# A nanobody against a BrnT family toxin

The target was a BrnT family toxin from an Alphaproteobacteria bacterium, and the binder was a nanobody (VHH) of 114 residues. Both chains are numbered sequentially, without an antibody numbering scheme.

Target sequence: MDEISKASYEEFDWHDEKRKTNINKHKIDFVDATRDIFPFIHVIIPARKEGDEQRYKAIGESNGNIITVIFTERNEGRLCWVISARRARKGEKDEYINIIRNGQQKEKT

Starting nanobody: QVQLVESGGGLVQAGGSLRLSCAASGSPISRYIIGWYRQAPGKQRELVAAILRIGIPVYADSVKGRFTLSRDNAKNTVYLQMNSLKPEDTAVYYCNVMSLRNYWGQGTQVTVSS

Here is the predicted structure of the unmutated complex.
């Protein structure tokens, strides 16, 4: 989980109202965020649990910025349910940069 | 479908400078995270520097302050400027798209004599 991830979800989805408010608040569309992050190099780390639901952060690059997508897994791990997308905070940027730096320095032998 | 070609290696005295080029074709280089890697005989390949798609460079601690990575989108090329070269920088240098599944080209030899 702390290494460069190529996790592949079959589907991405969200509440339509959350998509609209996320565009208004953060100027990031979930459609663009998922399209720009998940097919390319990104990092997935666990976030705090919300009730019974484990949340995750996907950190990657979109539209000239390092962004964080908050999501949960549904449909037995096949569905990425997007909760929010925003510019990455300093610690999240550092985590992304550090994983890239460290993950590429270690070849498995 | 991006193809990358390394060039610019050679023999240089310690303290000298050299600039490596990674020229891309088939796709815009800015679409990818491009890494420079090096491998000395008998050692593991290691990341030297990478440039994010957004253009931010990242460096290994061993080269930070001496090496500068830059990207010229108009020429579809990434450059690694290597200053204050040391004999321990001697290696074959490779550029590649950063991924978990890499194949490697022939690289370009950098030899730093003392």
């Amino acid at each position: 989980m702390d290494e460069i991830s190529k996790a592949s979800y079959e589907e991405f989805d969200w509440h339509d109202e959350k998509r609209k408010t996320n565009i208004n608040k953060h100027k990031i569309d979930f459609v663009d965020a998922t399209r720009d992050i998940f097919p390319f190099i990104h990092v997935i780390i666990p976030a705090r649990k919300e009730g019974d639901e484990q949340r995750y952060k996907a950190i990657g690059e979109s539209n000239g910025n390092i962004i964080t997508v908050i999501f949960t897994e549904r449909n037995e791990g096949r569905l990425c349910w997007v909760i929010s997308a925003r510019r990455a905070r300093k610690g999240e940027k550092d985590e992304y940069i550090n994983i890239i730096r460290n993950g590429q320095q270690k070849e498995k032998t | 479908q991006v193809q990358l070609v390394e060039s610019g290696g050679g023999l240089v005295q310690a303290g000298g400078s050299l600039r490596l080029s990674c020229a891309a074709s088939g796709s815009p280089i800015s679409r990818y995270i491009i890494g420079w890697y090096r491998q000395a005989p008998g050692k593991q390949r290691e990341l030297v520097a990478a440039i994010l798609r957004i253009g931010i460079p990242v460096y290994a601690d061993s080269v930070k302050g001496r090496f500068t990575l830059s990207r010229d989108n108009a020429k579809n090329t990434v450059y690694l400027q290597m200053n204050s070269l040391k004999p321990e920088d001697t290696a074959v240098y490779y550029c590649n798209v950063m991924s978990l599944r890499n194949y490697w080209g022939q690289g370009t030899q950098v030899t730093v004599s003392s």

The site on the target combined a helical face (K93, Y96, I97, I100, R101 and Q104), a region of strands and loop (E61, S62 and G64 to I66), and the nearby I4, D36, F40 and I41. All structures and binding outcomes described here were computed, and none was measured. Each step made one or more substitutions in the working design, the best nanobody up to that point, and was judged against it.

## Step 1: M98->V

The CDR3 substitution M98->V left predicted affinity essentially unchanged. Methionine had rested against target I41 and I100, whereas the shorter valine only grazed I4 and I41. Binder L52 gained contact with target I100, which may have offset the loss. The starting sequence remained the working design.

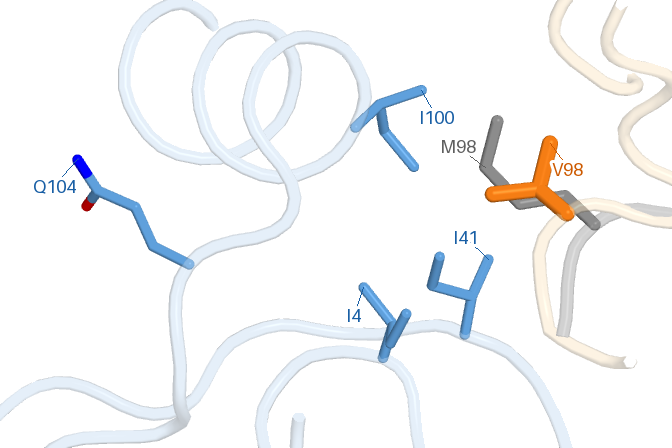
M98->V is shown near target I4, I41, I100 and Q104, with the old side chain in gray, the new one in orange and target residues in blue. Dashes in these pictures mark polar contacts in a single prediction; the text goes by what most predictions agree on, which may be fewer bonds.

## Step 2: L52->F

With L52->F in CDR2, predicted affinity fell sharply. Leucine had lain against target E61 and Y96, but the variant could not be placed reliably on the toxin. A rigid aromatic ring may have been a poor match for the space that leucine filled. Leucine was retained.

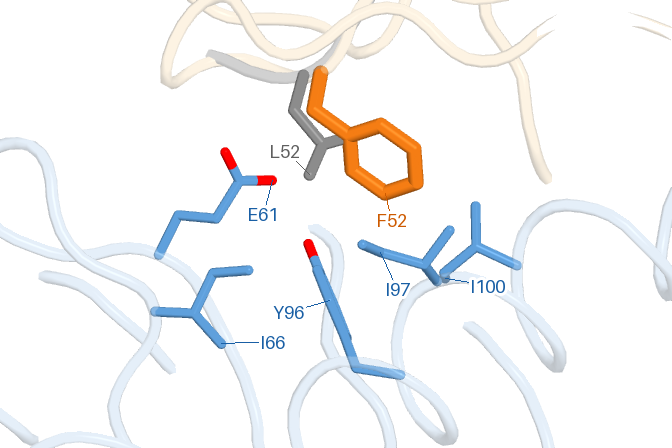
L52->F is shown with target E61, I66, Y96, I97 and I100.

## Step 3: I33->W/L52->W/R101->K

The combination I33->W/L52->W/R101->K underperformed badly in silico and was dropped. Binder I33, in CDR1, had touched target I41 and I100, and L52 had touched E61 and Y96, while the binder's R101 in CDR3 had no lasting partner. No dependable complex emerged. The tryptophans may have crowded the interface, although no single substitution could be blamed.

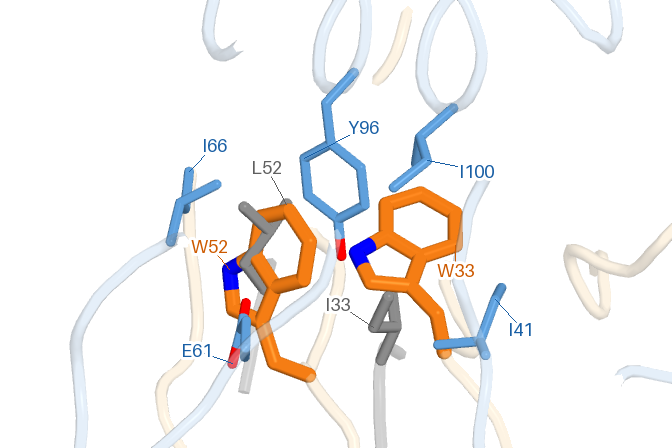
L52->W and I33->W are shown with target I41, E61, I66, Y96 and I100.

## Step 4: V58->Q

V58->Q, in CDR2, was expected to reduce affinity greatly. Valine had nestled against I97 and R101 on the target's helical face, and with glutamine the binding mode became uncertain. A longer, polar side chain was probably ill suited to covering an isoleucine. Valine stayed.

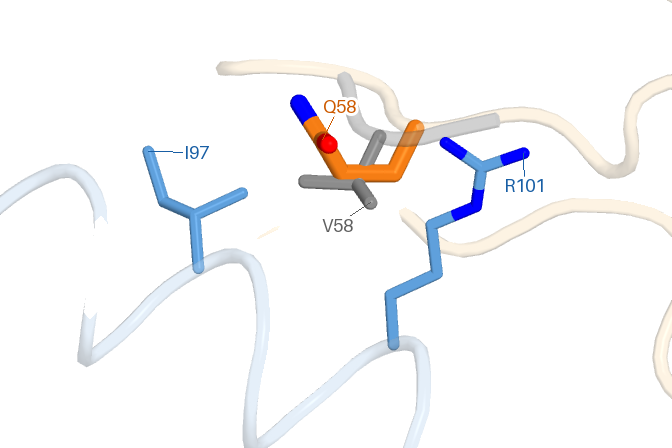
V58->Q is shown with target I97 and R101.

## Step 5: I56->E/L100->Q/R101->G

Predicted affinity rose with I56->E/L100->Q/R101->G. In CDR2, isoleucine 56 had lacked a stable partner, but glutamate formed a salt bridge with target K93. In CDR3, leucine 100 had leaned on target K6, whereas glutamine only brushed F40 and Q105. Binder position 101 made no persistent contact as either arginine or glycine.

Elsewhere, binder Y37 gained a hydrogen bond to target Q105, L52 reached target I100, and S99 settled against target I41. The new charge pair was a plausible contributor, but it was never tested alone. All three substitutions entered the working design.

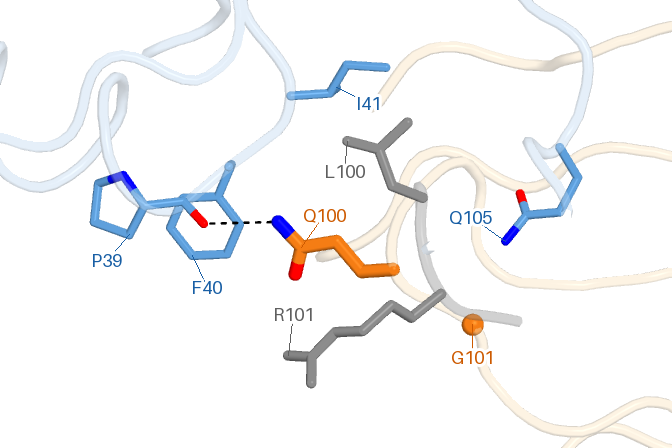
L100->Q and R101->G are shown with target P39, F40, I41 and Q105, the old binder superimposed on the new pose.

## Step 6: A50->M

The CDR2 variant A50->M outperformed the working design in silico and replaced it. Alanine had scarcely reached target I100, while methionine lay against both I97 and I100. Its long, flexible, nonpolar side chain probably filled space over these isoleucines.

The nanobody also shifted. Its R31, I33 and Y37 gained packing against target F40, I100 and Q104, respectively. Binder Y37 lost its hydrogen bond to Q105, and L52 drew back from target E61 and Y96.

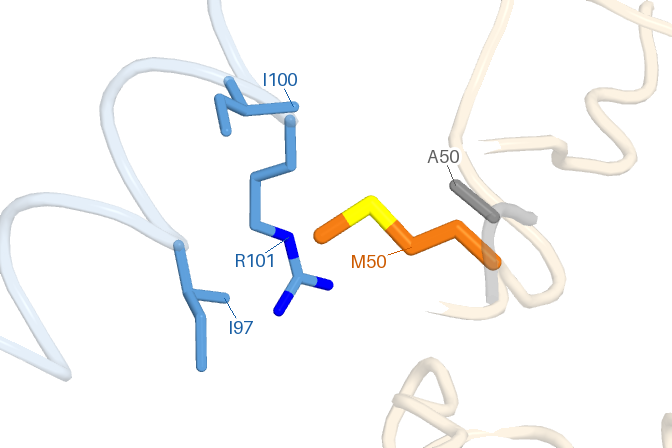
A50->M is shown with target I97, I100 and R101.

## Step 7: V58->R

Predicted affinity dropped steeply with V58->R, which was discarded. Valine had covered target I97, and the arginine variant yielded no trustworthy complex. Together with the glutamine result, this suggested that the position needed a compact, nonpolar side chain. Nearby target K93 and R101 may also have disfavored another positive charge.

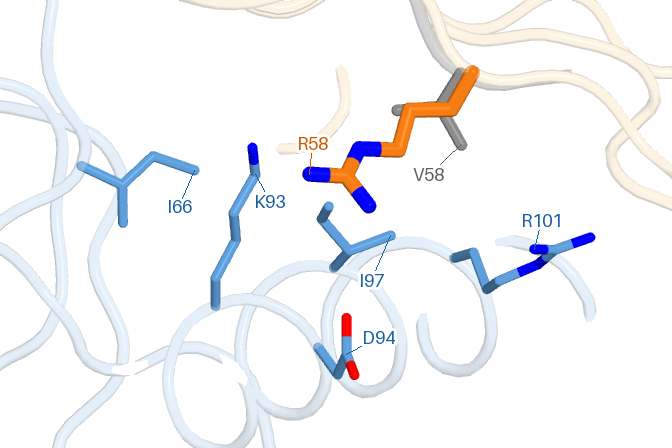
V58->R is shown with target I66, K93, D94, I97 and R101, the variant superimposed on the earlier design's pose.

## Step 8: M98->V

Made in the current working design, M98->V was expected to enhance affinity. Methionine had by now come to lie against target Q104, whereas valine packed against target I100, a more natural partner for a nonpolar side chain. The pose moved, and binder I33 lost its contact with I100 while binder N102 lost a hydrogen bond to Q104.

The same substitution had been neutral in step 1, so its value apparently depended on the changes made in between. Valine was carried forward.

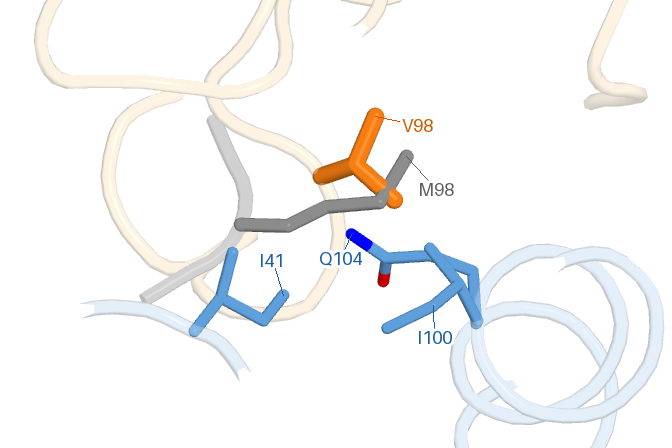
M98->V is shown with target I41, I100 and Q104.

## Step 9: I54->K

I54->K, in CDR2, caused a large fall in predicted affinity. Isoleucine had fitted against target E61, G64 and N65 while its backbone hydrogen-bonded to E61. Despite that neighboring acid, the lysine variant found no convincing binding mode, suggesting that shape mattered more here than an opposite charge. Isoleucine was kept.

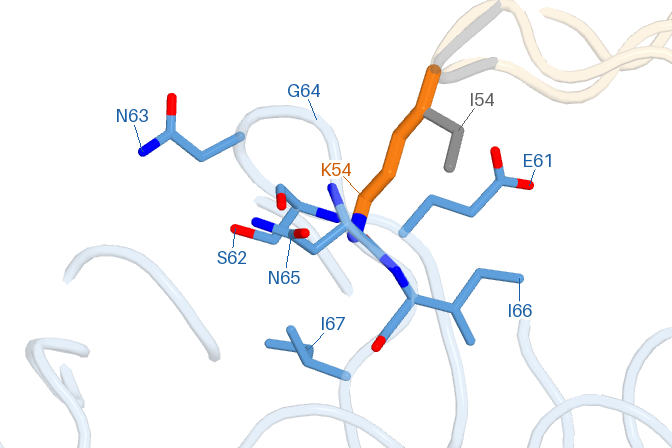
I54->K is shown with target residues E61 to I67, the variant superimposed on the earlier design's pose.

## Step 10: R53->S

The CDR2 variant R53->S underperformed in silico and was set aside. Arginine had hydrogen-bonded to the backbone of target D36 and E61, packed against F40 and E61, and bonded to E61 through its own backbone. Serine kept that last bond and made another to E61, but no longer reached D36 or F40.

As the pose shifted, binder L47, L52 and I54 met target Q104, I97 and I66, respectively, and V98 left target I100. These new contacts apparently did not make up for arginine's reach.

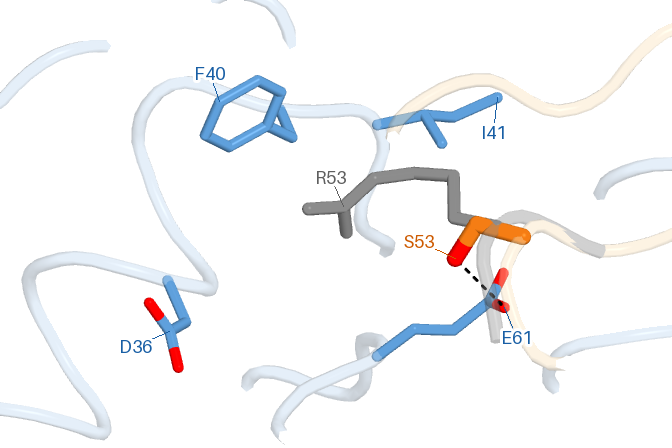
R53->S is shown with target D36, F40, I41 and E61.

## Step 11: V97->H/V98->G/S99->T

The CDR3 substitutions V97->H/V98->G/S99->T were expected to reduce affinity substantially. Valine 97 had made no consistent contact, and histidine merely skimmed target Q104. Glycine 98 also skimmed Q104, giving up valine's packing against target I100. Threonine 99 pressed on target I41, which serine had only grazed, and binder I33 regained target I100.

Removing the side chain at 98 may have been costly, but the three effects could not be separated. None of the substitutions was kept.

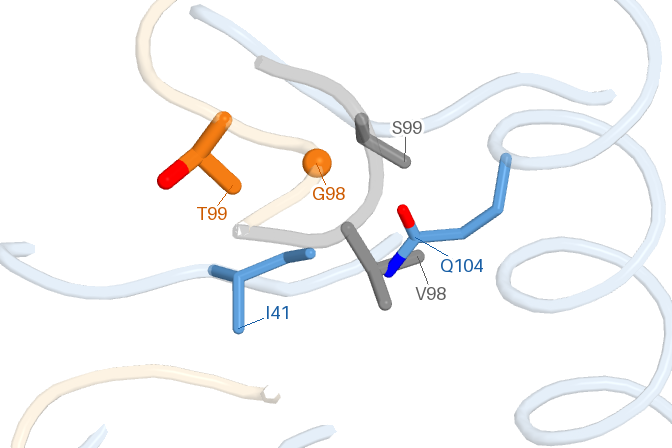
S99->T and V98->G are shown with target I41 and Q104, the old binder superimposed on the new pose.

## Step 12: I33->N

Predicted affinity fell markedly with I33->N. Isoleucine had packed against target I41, whereas asparagine hydrogen-bonded to target E61, and binder R31 lost contact with target F40. The new bond was probably poor compensation for uncovering the nonpolar F40 and I41 patch. The working design kept isoleucine.

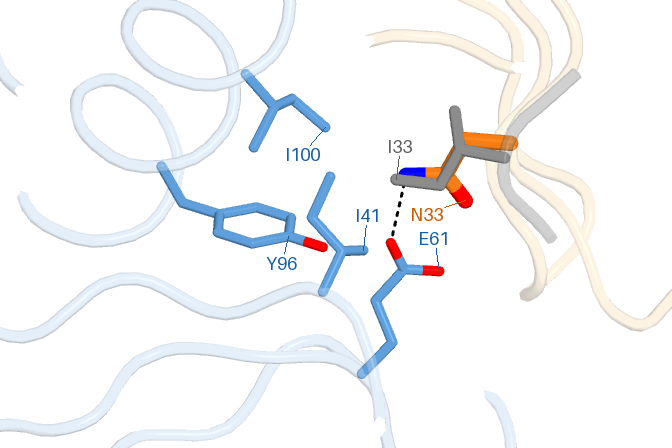
I33->N is shown with target I41, E61, Y96 and I100.

## Step 13: R53->K

R53->K lowered predicted affinity and was not adopted. Lysine still lay against target E61 and kept its own backbone bond to it, but lost arginine's bonds to the backbone of D36 and E61 and its packing on F40. The pose shifted with the same gains as for serine, while binder R31 left target F40 and V98 left target I100.

Positive charge alone was therefore not enough. Arginine's flat guanidinium group, able to donate hydrogen bonds in several directions, seemed to be what suited this spot.

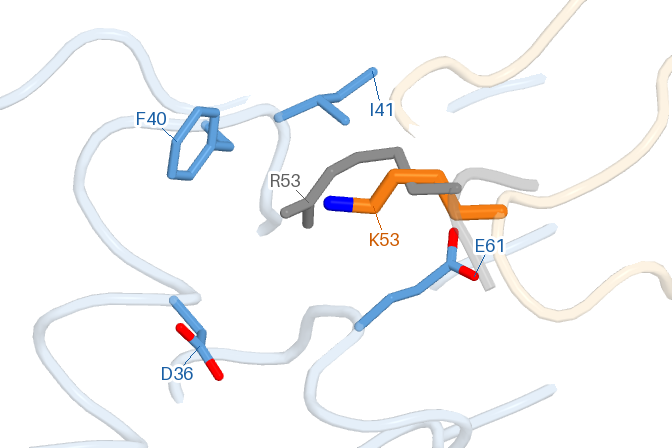
R53->K is shown with target D36, F40, I41 and E61.

## Step 14: L52->M

L52->M strongly underperformed the working design in silico. Leucine by this stage only lightly touched target E61 and I66, yet the methionine variant could not be positioned with confidence. Such slight contacts did not explain the loss. Considering the aromatic variants too, leucine's particular shape may have supported CDR2, and it was retained.

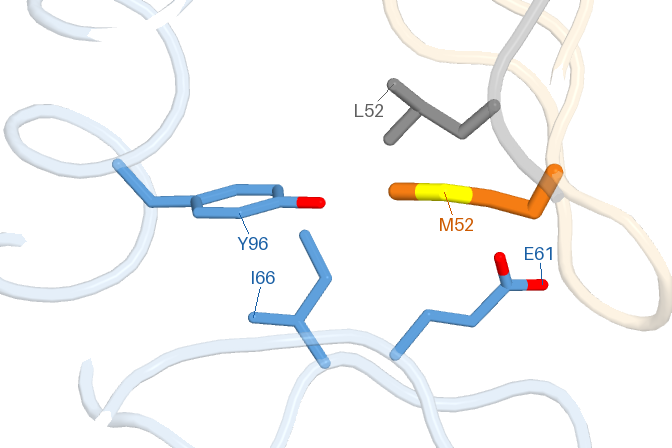
L52->M is shown with target E61, I66 and Y96.

## Step 15: I33->V/R53->Y/Y59->E

With I33->V/R53->Y/Y59->E, predicted affinity fell a long way. Binder I33 had covered target I41, R53 had linked D36, F40 and E61, and Y59 in CDR2 had just reached target R101. The variant gave no reliable complex and was dropped. Losing arginine was a plausible cause, given steps 10 and 13, but the other substitutions could also have contributed.

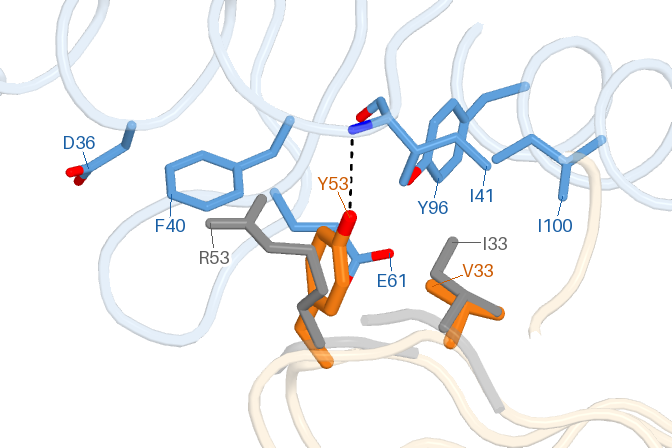
R53->Y and I33->V are shown with target D36, F40, I41, E61, Y96 and I100.

## Step 16: I54->L

I54->L was expected to reduce affinity severely. Leucine preserved the backbone bond to target E61 and the packing against E61, G64 and N65, and it added I66. Binder L52 and V58 also gained contact with target I97 and R101, respectively. The contacts thus offered no explanation, though the different branch point may have altered the fit. Isoleucine remained.

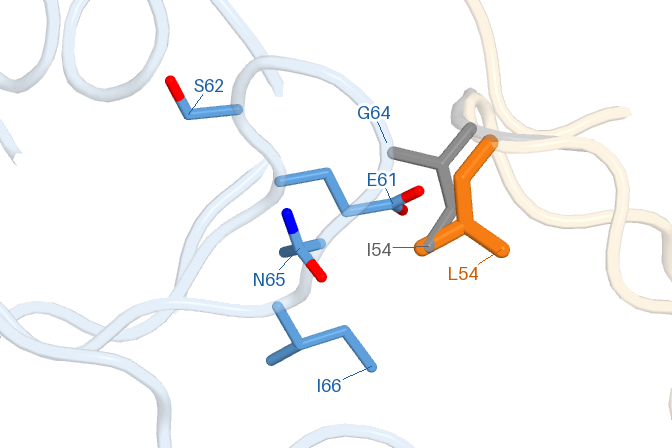
I54->L is shown with target E61, S62, G64, N65 and I66.

## Step 17: I54->T

The I54->T variant also underperformed by a wide margin in silico and was discarded. Threonine kept the backbone bond and the same target neighbors, E61, G64 and N65. Binder L52 gained target I97, while V98 moved from target I100 to Q104.

Threonine branches at the same carbon as isoleucine but is smaller and polar. The three replacements at 54 together suggested a need for both isoleucine's shape and its nonpolar bulk.

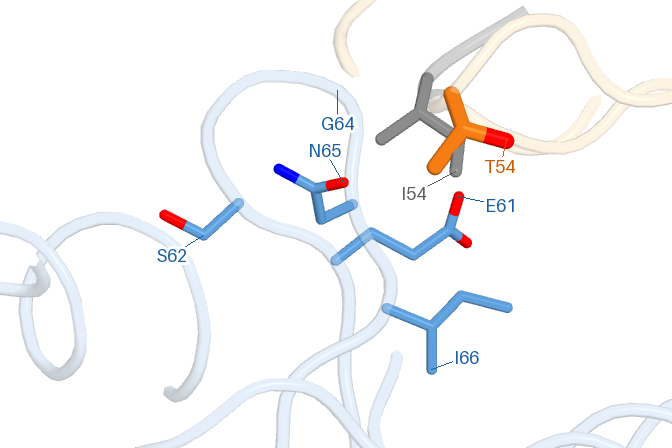
I54->T is shown with target E61, S62, G64, N65 and I66.

## Step 18: S99->G

Predicted affinity held about level with S99->G in CDR3. Serine had made only glancing contact with target I4, I41, I100 and Q104, and glycine still brushed I41 and Q104. The serine side chain appeared to contribute little, and the working design stayed as it was.

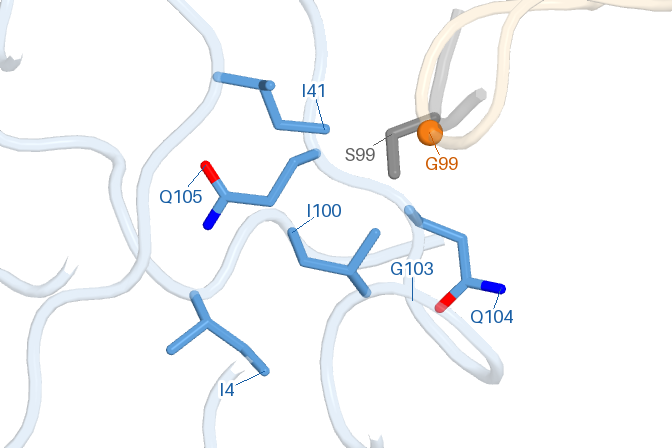
S99->G is shown with target I4, I41, I100, G103, Q104 and Q105.

## The final design

The best design overall was the one reached in step 8, carrying A50->M/I56->E/M98->V/L100->Q/R101->G. It far outperformed the starting nanobody in silico, and its interface was modelled with confidence.

Final nanobody: QVQLVESGGGLVQAGGSLRLSCAASGSPISRYIIGWYRQAPGKQRELVAMILRIGEPVYADSVKGRFTLSRDNAKNTVYLQMNSLKPEDTAVYYCNVVSQGNYWGQGTQVTVSS

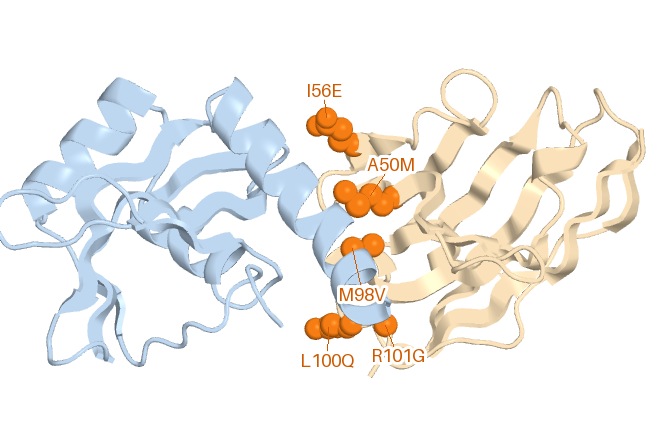
The whole final complex is shown with the target in pale blue, the binder in pale orange and the side chains that differ from the start as orange spheres.

## What this target wants from a binder

The predictions favored an interface carried mainly by CDR2. Around target E61, they preferred arginine at binder position 53, reaching to D36 and F40, and isoleucine at 54, fitted against G64 and N65. Both residues bonded to E61 through their backbones. Leucine was preferred at 52 despite its sparse final contacts.

Over the target's isoleucines, the predictions favored nonpolar side chains of the appropriate length: binder I33 on I41, V58 on I97, and M50 and V98 on I100. Binder L47 and M50 also lay against target R101, and R31 against target F40. Glutamate at 56 paired with target K93, although its benefit was seen only alongside two CDR3 substitutions. Position 99 tolerated the loss of its side chain.

The predictions argued against aromatic residues or methionine at 52, long polar side chains at 58, asparagine at 33, and every replacement tried at 53 or 54. Even chemically conservative substitutions were costly at positions 52 to 54, and additional contacts did not guarantee higher predicted affinity.